Interviewer: What is the target, and where does the binder sit?

Designer: It is a Streptococcus ECF transporter S component. An 89-residue minibinder lays two helices across a largely helical, hydrophobic site with polar edges. Every structure and binding outcome here is computed rather than measured.

Interviewer: The target sequence is: MQSNNLKYWSQTAIFVALTVVLGYIKVPTATGFLSLLDVGVYAAAFYFGGRQGALVGGLGGFLLDLLLGYPQWSLFSLVAHGGQGRLAQGIIPSRWLSGLLSSLFMVVVYAGASSLMYGPAAALPEAIPNFLQSFLGFLLAQVLVKLLRRKDG

The starting binder, our first baseline, is: HEEGLSEEEKEELKAKHYSERFQLSAGLIVKFAEKALEARATAPSPEDAGAIITATAIKYTKLLLRVIILHAQNNLDQIIKDFKAMLAQ

In silico complex, binder last:
Amino acid sequence: MQSNNLKYWSQTAIFVALTVVLGYIKVPTATGFLSLLDVGVYAAAFYFGGRQGALVGGLGGFLLDLLLGYPQWSLFSLVAHGGQGRLAQGIIPSRWLSGLLSSLFMVVVYAGASSLMYGPAAALPEAIPNFLQSFLGFLLAQVLVKLLRRKDG
Amino acid sequence: HEEGLSEEEKEELKAKHYSERFQLSAGLIVKFAEKALEARATAPSPEDAGAIITATAIKYTKLLLRVIILHAQNNLDQIIKDFKAMLAQ
Repeated sequence: MQSNNLKYWSQTAIFVALTVVLGYIKVPTATGFLSLLDVGVYAAAFYFGGRQGALVGGLGGFLLDLLLGYPQWSLFSLVAHGGQGRLAQGIIPSRWLSGLLSSLFMVVVYAGASSLMYGPAAALPEAIPNFLQSFLGFLLAQVLVKLLRRKDG
Repeated sequence: HEEGLSEEEKEELKAKHYSERFQLSAGLIVKFAEKALEARATAPSPEDAGAIITATAIKYTKLLLRVIILHAQNNLDQIIKDFKAMLAQ
């Protein structure tokens, strides 16, 4: 078995664990409480690239919903955070635009899921908190990865 | 020490190292979930359960960040010890 393949899955697993654990941490804001899970998604994307960002985001979001007791959301979270992670790095040349578009993608997926499950009126109130959660995570992950790279060398 | 090892032996040692990190990461997710469920089952209130879960999440985040911040291979034994100690609680 090649160590590069094991390195890839080991790194994915660590960041999935980080993302899931961060998902349980809530930060109070003017719009309510925001989960820190997006920090893990963006950190994986920035540290390793958009493919691992997609894996960490998709698996992390899926597992978190299962563990929180929301299995009906798990596939939507897989898509929302998987795409969020993929768009964060390696497709869009502007860092600011990548943060905006990955946040909008995640918001649109959850808005679509809420519309399907509860009707269109349910989708709008969650859009702003979801965007803030994603964009705060984007900003915090940039700082985190910068710090990790200094210590990693 | 990796001195005196063949390239195949060095590669096998790296593979073992990465496999252990994968297994411990998966175990940490399971253990954290168990702690979260225990907190919800035993805490006097949902607010107290939430506080315990948040404190536990911060502890696990600190451990995971230490694991991510890889120092030279000489730190591996302590990281594995820290993982195993946390999983035993």

Binder Leu70, in helix 2, has no consistent target contact. With Leu70→His, would the complex be more or less stable?

Designer: Far less stable, by prediction. No reliable binding arrangement emerges. Target contacts don't explain this; perhaps leucine supports the binder's own fold.

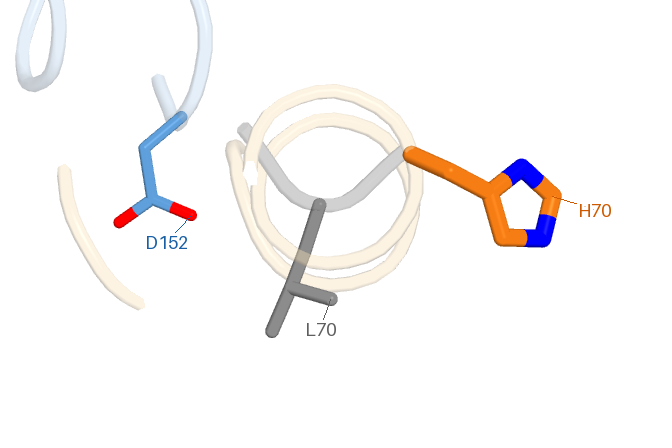
Leu70→His is overlaid on the baseline pose near target Asp152, with the old side chain gray, the new one orange and target residues blue. Throughout, dashed lines are the polar contacts of just the one model drawn; some don't hold up in repeat predictions, and the text doesn't count them.

Interviewer: Val67, also in helix 2, rests against target Ile14. Could Val67→Ser weaken the interaction?

Designer: Yes, a severe weakening is predicted, and the mutant cannot be placed with confidence. A hydroxyl probably suits this greasy spot poorly.

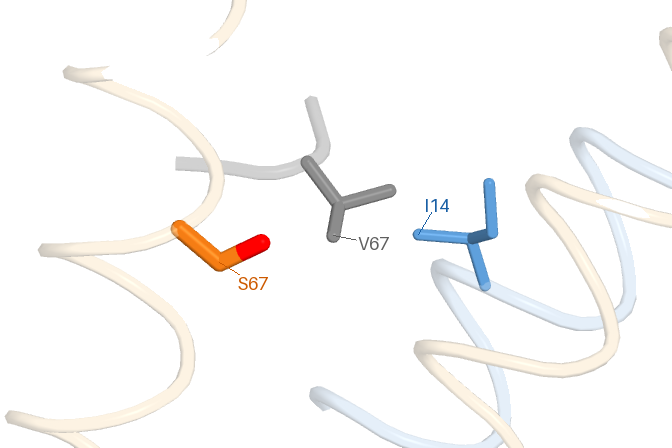
Val67→Ser is overlaid on the baseline pose beside target Ile14.

Interviewer: Ile29 in helix 1 touches target Val16 and Ala17. Would swapping the baseline for Ile29→Met improve our hit?

Designer: No, it is a large predicted setback, leaving the docking uncertain. The longer, flexible methionine may fit poorly where branched isoleucine sits.

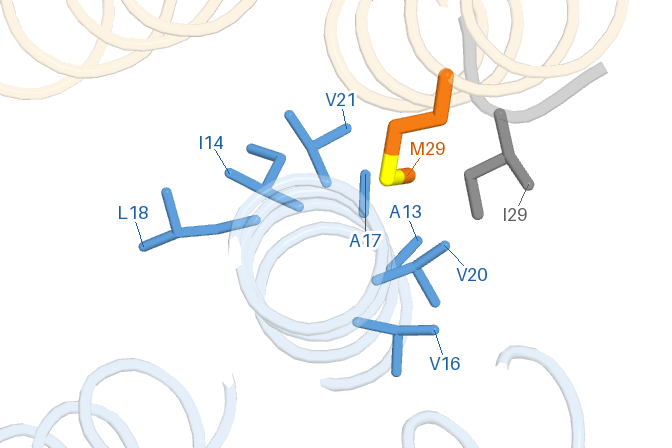
Ile29→Met is overlaid on the baseline pose among target residues including Val16 and Ala17.

Interviewer: Ile68 in helix 2 meets target Ile14, Phe15 and Leu148. Is the effect of Ile68→Lys on affinity positive, negative or null?

Designer: Roughly null, as modelled. Lysine keeps target Phe15 and Leu148, loses Ile14, and reaches Tyr47 and Phe48. Its hydrocarbon stem probably substitutes for isoleucine. The baseline stays.

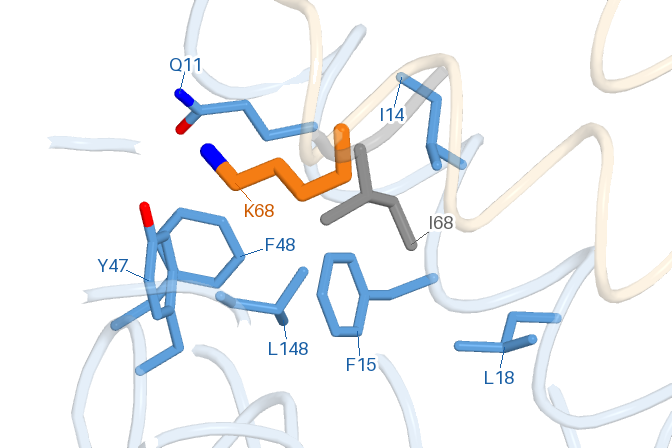
Ile68→Lys is shown with target residues including Phe15, Tyr47, Phe48 and Leu148.

Interviewer: Tyr18 in helix 1 lies against target Leu6, Lys7 and Ser10. Would Tyr18→Asn make the complex more or less stable?

Designer: Much less stable in the prediction, with no dependable placement. Asparagine is probably too small to replace the ring's broad packing surface.

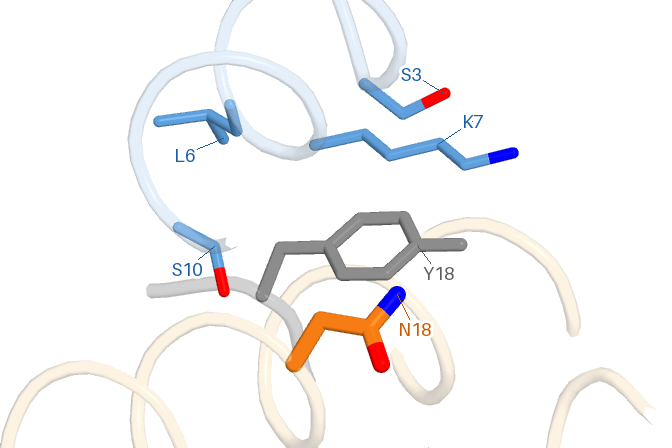
Tyr18→Asn is overlaid on the baseline pose with target Ser3, Leu6, Lys7 and Ser10.

Interviewer: Gly50 in helix 2 makes no lasting target contact. Could Gly50→Gln weaken the interaction?

Designer: Unlikely; it is predicted to strengthen it. Glutamine hydrogen-bonds to the backbone of target Tyr24, and binder Leu65 gains contact with target Leu148. The added reach probably helps, and replacing glycine may steady the helix. This becomes the baseline.

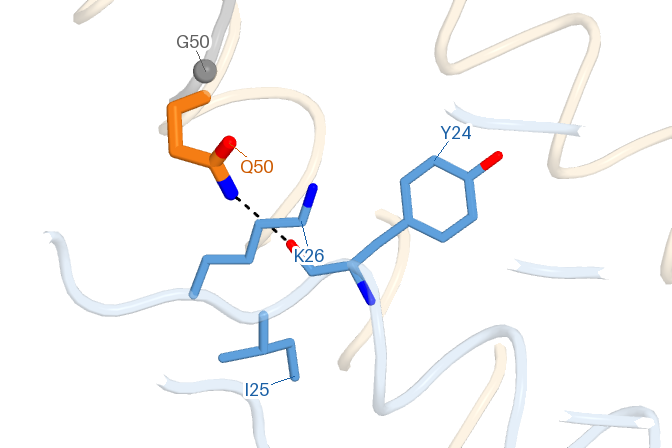
Gly50→Gln is shown with target Tyr24, Ile25 and Lys26.

Interviewer: Thr61 in helix 2 now touches target Leu18 and Leu22. Would adopting Thr61→Val improve our hit?

Designer: No, the predicted change is lateral, so threonine stays. Similarly shaped valine touches both leucines too, suggesting the hydroxyl matters little.

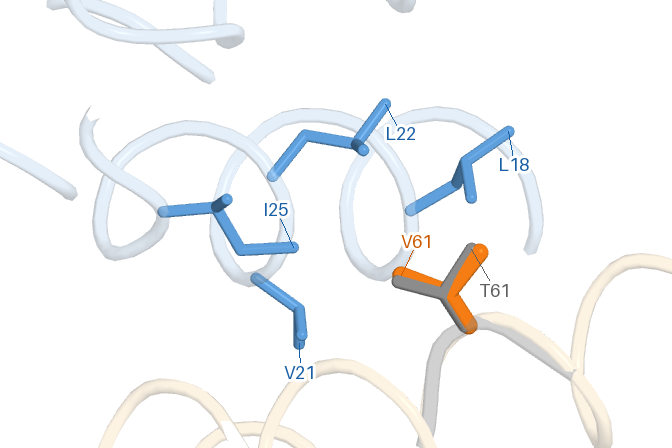
Thr61→Val is shown with target Leu18, Val21, Leu22 and Ile25.

Interviewer: Phe32 in helix 1 contacts target Val21 and Tyr24. Is Phe32→Met positive, negative or null for affinity?

Designer: The computed effect is about null. Methionine keeps both partners. Binder Gln50 and Leu64 gain contacts while Thr61 and Leu65 lose some, perhaps balancing out. Phenylalanine stays.

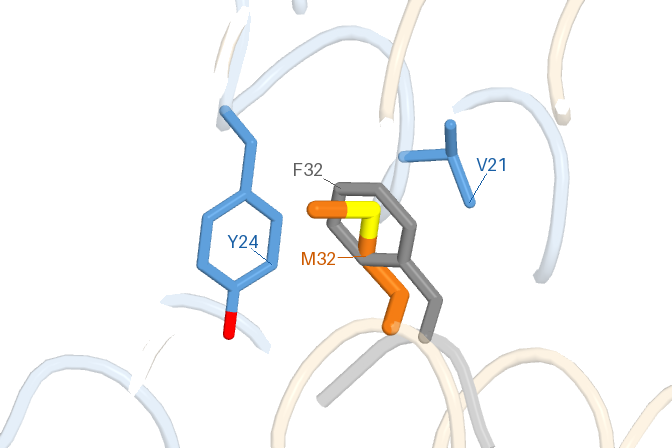
Phe32→Met is shown with target Val21 and Tyr24.

Interviewer: Binder Ile68 currently meets target Ile14, Phe15, Tyr47 and Leu148. With Ile68→Arg, is the complex more or less stable?

Designer: About equally stable, by prediction. Arginine hydrogen-bonds to target Tyr47, forms a salt bridge with Asp152 and keeps Leu148, while binder Arg21 gains packing against target Ser10. Losing target Ile14 and Phe15 may offset those gains. Isoleucine stays.

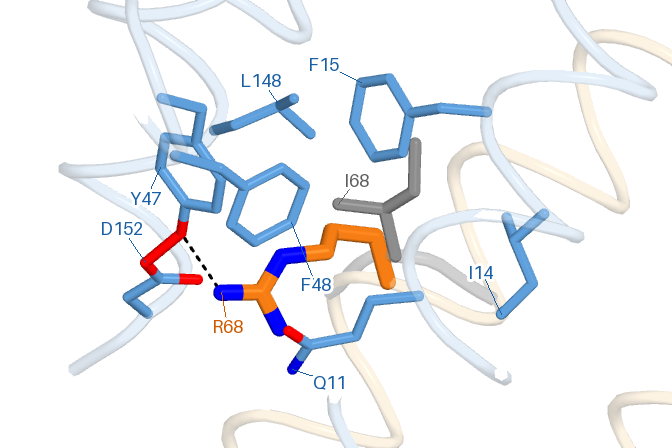
Ile68→Arg is shown with target residues including Tyr47, Leu148 and Asp152.

Interviewer: Back at binder Val67, against target Ile14, could Val67→Ala weaken the interaction?

Designer: Unlikely; stronger binding is expected. Alanine only grazes Ile14, but Phe83 in binder helix 3 now reaches that residue. Given the serine result, the position seems to favor a side chain both small and nonpolar. Alanine joins Gln50 in the baseline.

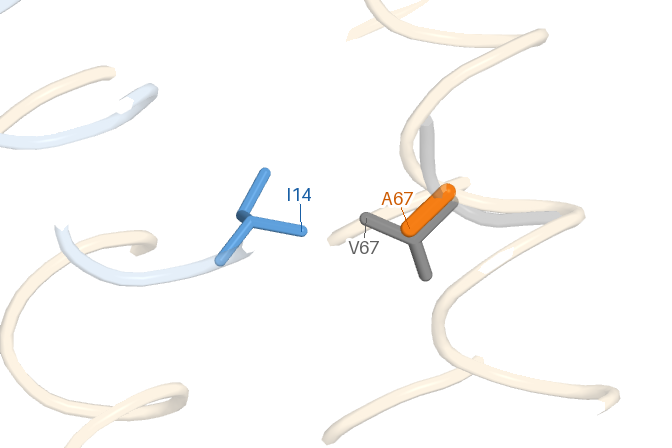
Val67→Ala is shown beside target Ile14.

Interviewer: Arg21 in helix 1 hydrogen-bonds to target Ser10. Would switching to the Arg21→Ile mutant improve our hit?

Designer: Yes, it is a predicted improvement and is carried forward. Isoleucine nestles against target Ser10 and Ile14. Binder His71 shifts its hydrogen bond from target Gln11 to Ser10 and also touches Ile14. The likely benefit is more cover for hydrophobic Ile14 while Ser10 keeps a polar partner.

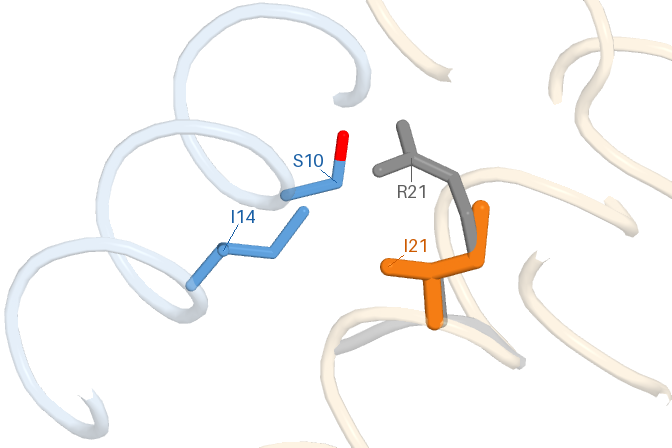
Arg21→Ile is shown with target Ser10 and Ile14.

Interviewer: Ala33 in helix 1 touches target Leu67. Is the effect of Ala33→Val on affinity positive, negative or null?

Designer: Essentially null, as computed. Valine touches the same leucine, and binder Gln73 picks up target Asp152. The extra bulk apparently adds little, so alanine stays.

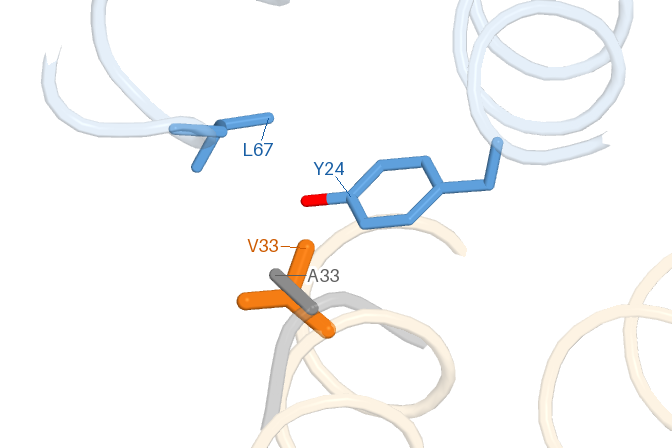
Ala33→Val is shown with target Tyr24 and Leu67.

Interviewer: Gln73 in helix 2 hydrogen-bonds to the backbone of target Lys151. Would Gln73→Lys leave the complex more or less stable?

Designer: Far less stable, the prediction says. The binder sits differently, and the new lysine finds no regular partner. Losing the amide's hydrogen bond, or bringing positive charge near target Lys151, may be responsible.

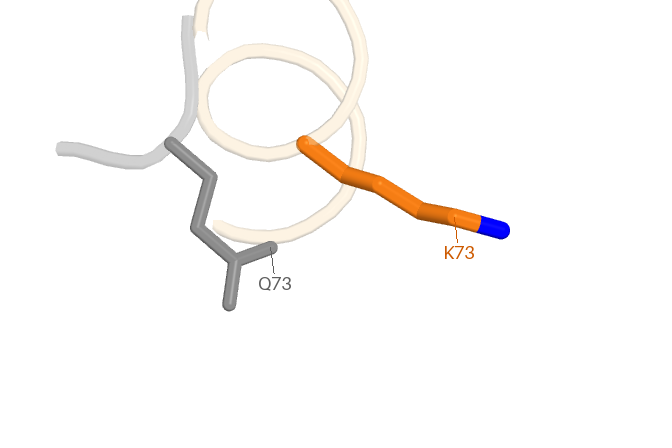
Gln73→Lys is shown with the baseline binder overlaid on the mutant's pose and no target residue close enough to draw.

Interviewer: Ile53 in helix 2 leans on target Tyr24. Could Ile53→Val weaken the interaction?

Designer: Unlikely; predicted binding stays similar. Valine still reaches the tyrosine, so the extra carbon seems dispensable. The baseline is unchanged.

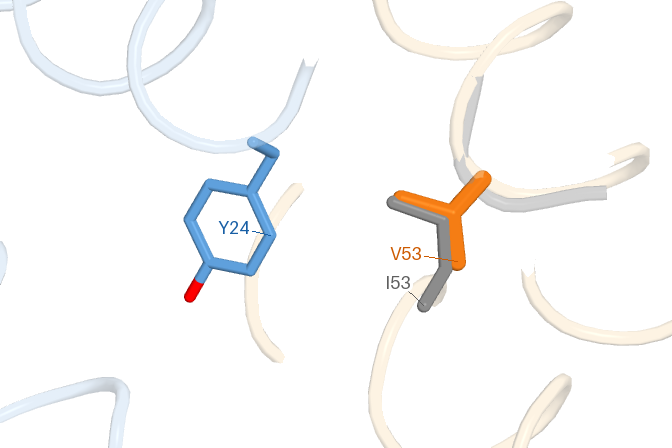
Ile53→Val is shown beside target Tyr24.

Interviewer: Binder Gln73 still bonds to the backbone of target Lys151. Would trading the baseline for Gln73→Arg improve our hit?

Designer: No, a major setback is predicted. The binding arrangement changes, and arginine holds no consistent target contact. As with lysine, a long cation seems a poor substitute for the neutral amide.

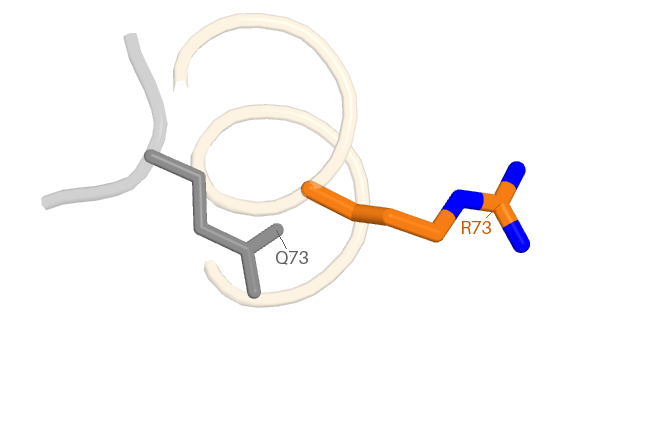
Gln73→Arg is shown with the baseline binder overlaid on the mutant's pose and no target residue close enough to draw.

Interviewer: Which design comes out best?

Designer: Gly50→Gln + Val67→Ala + Arg21→Ile, which has a confidently modelled interface and is predicted to bind far better than the start. Its sequence is: HEEGLSEEEKEELKAKHYSEIFQLSAGLIVKFAEKALEARATAPSPEDAQAIITATAIKYTKLLLRAIILHAQNNLDQIIKDFKAMLAQ

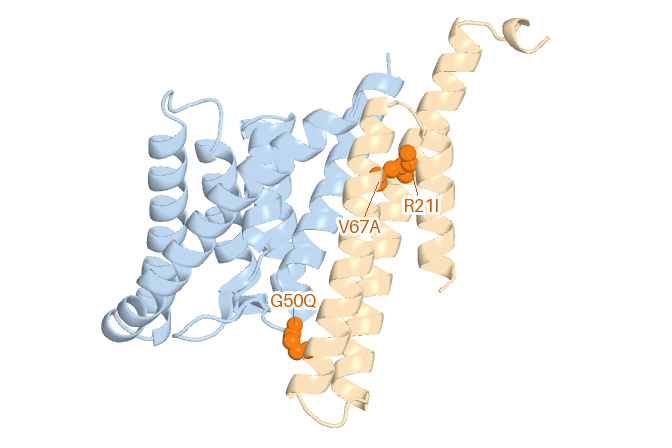
The whole complex shows the target in pale blue and the binder in pale orange, with Ile21, Gln50 and Ala67 as orange spheres.

Interviewer: What does this target want from a binder?

Designer: The predictions favor a hydrophobic face along the target helix running through Ile14, Ala17, Leu18 and Val21, with hydrogen bonds around its edges. On the binder, that means a broad ring at Tyr18, branched nonpolar side chains at Ile21 and Ile29, and small, nonpolar Ala67, with Phe83 sharing the cover of target Ile14. Neutral amides at Gln50 and Gln73 reach the target backbone. Binder positions 32, 33, 53 and 61 tolerate the nonpolar replacements tried, and 68 accepts long cations, all without clear gain.

The predictions argue against asparagine at binder position 18, methionine at 29, serine at 67 and positive charge at 73. They also favor leucine over histidine at 70, even though that leucine has no regular contact with the target.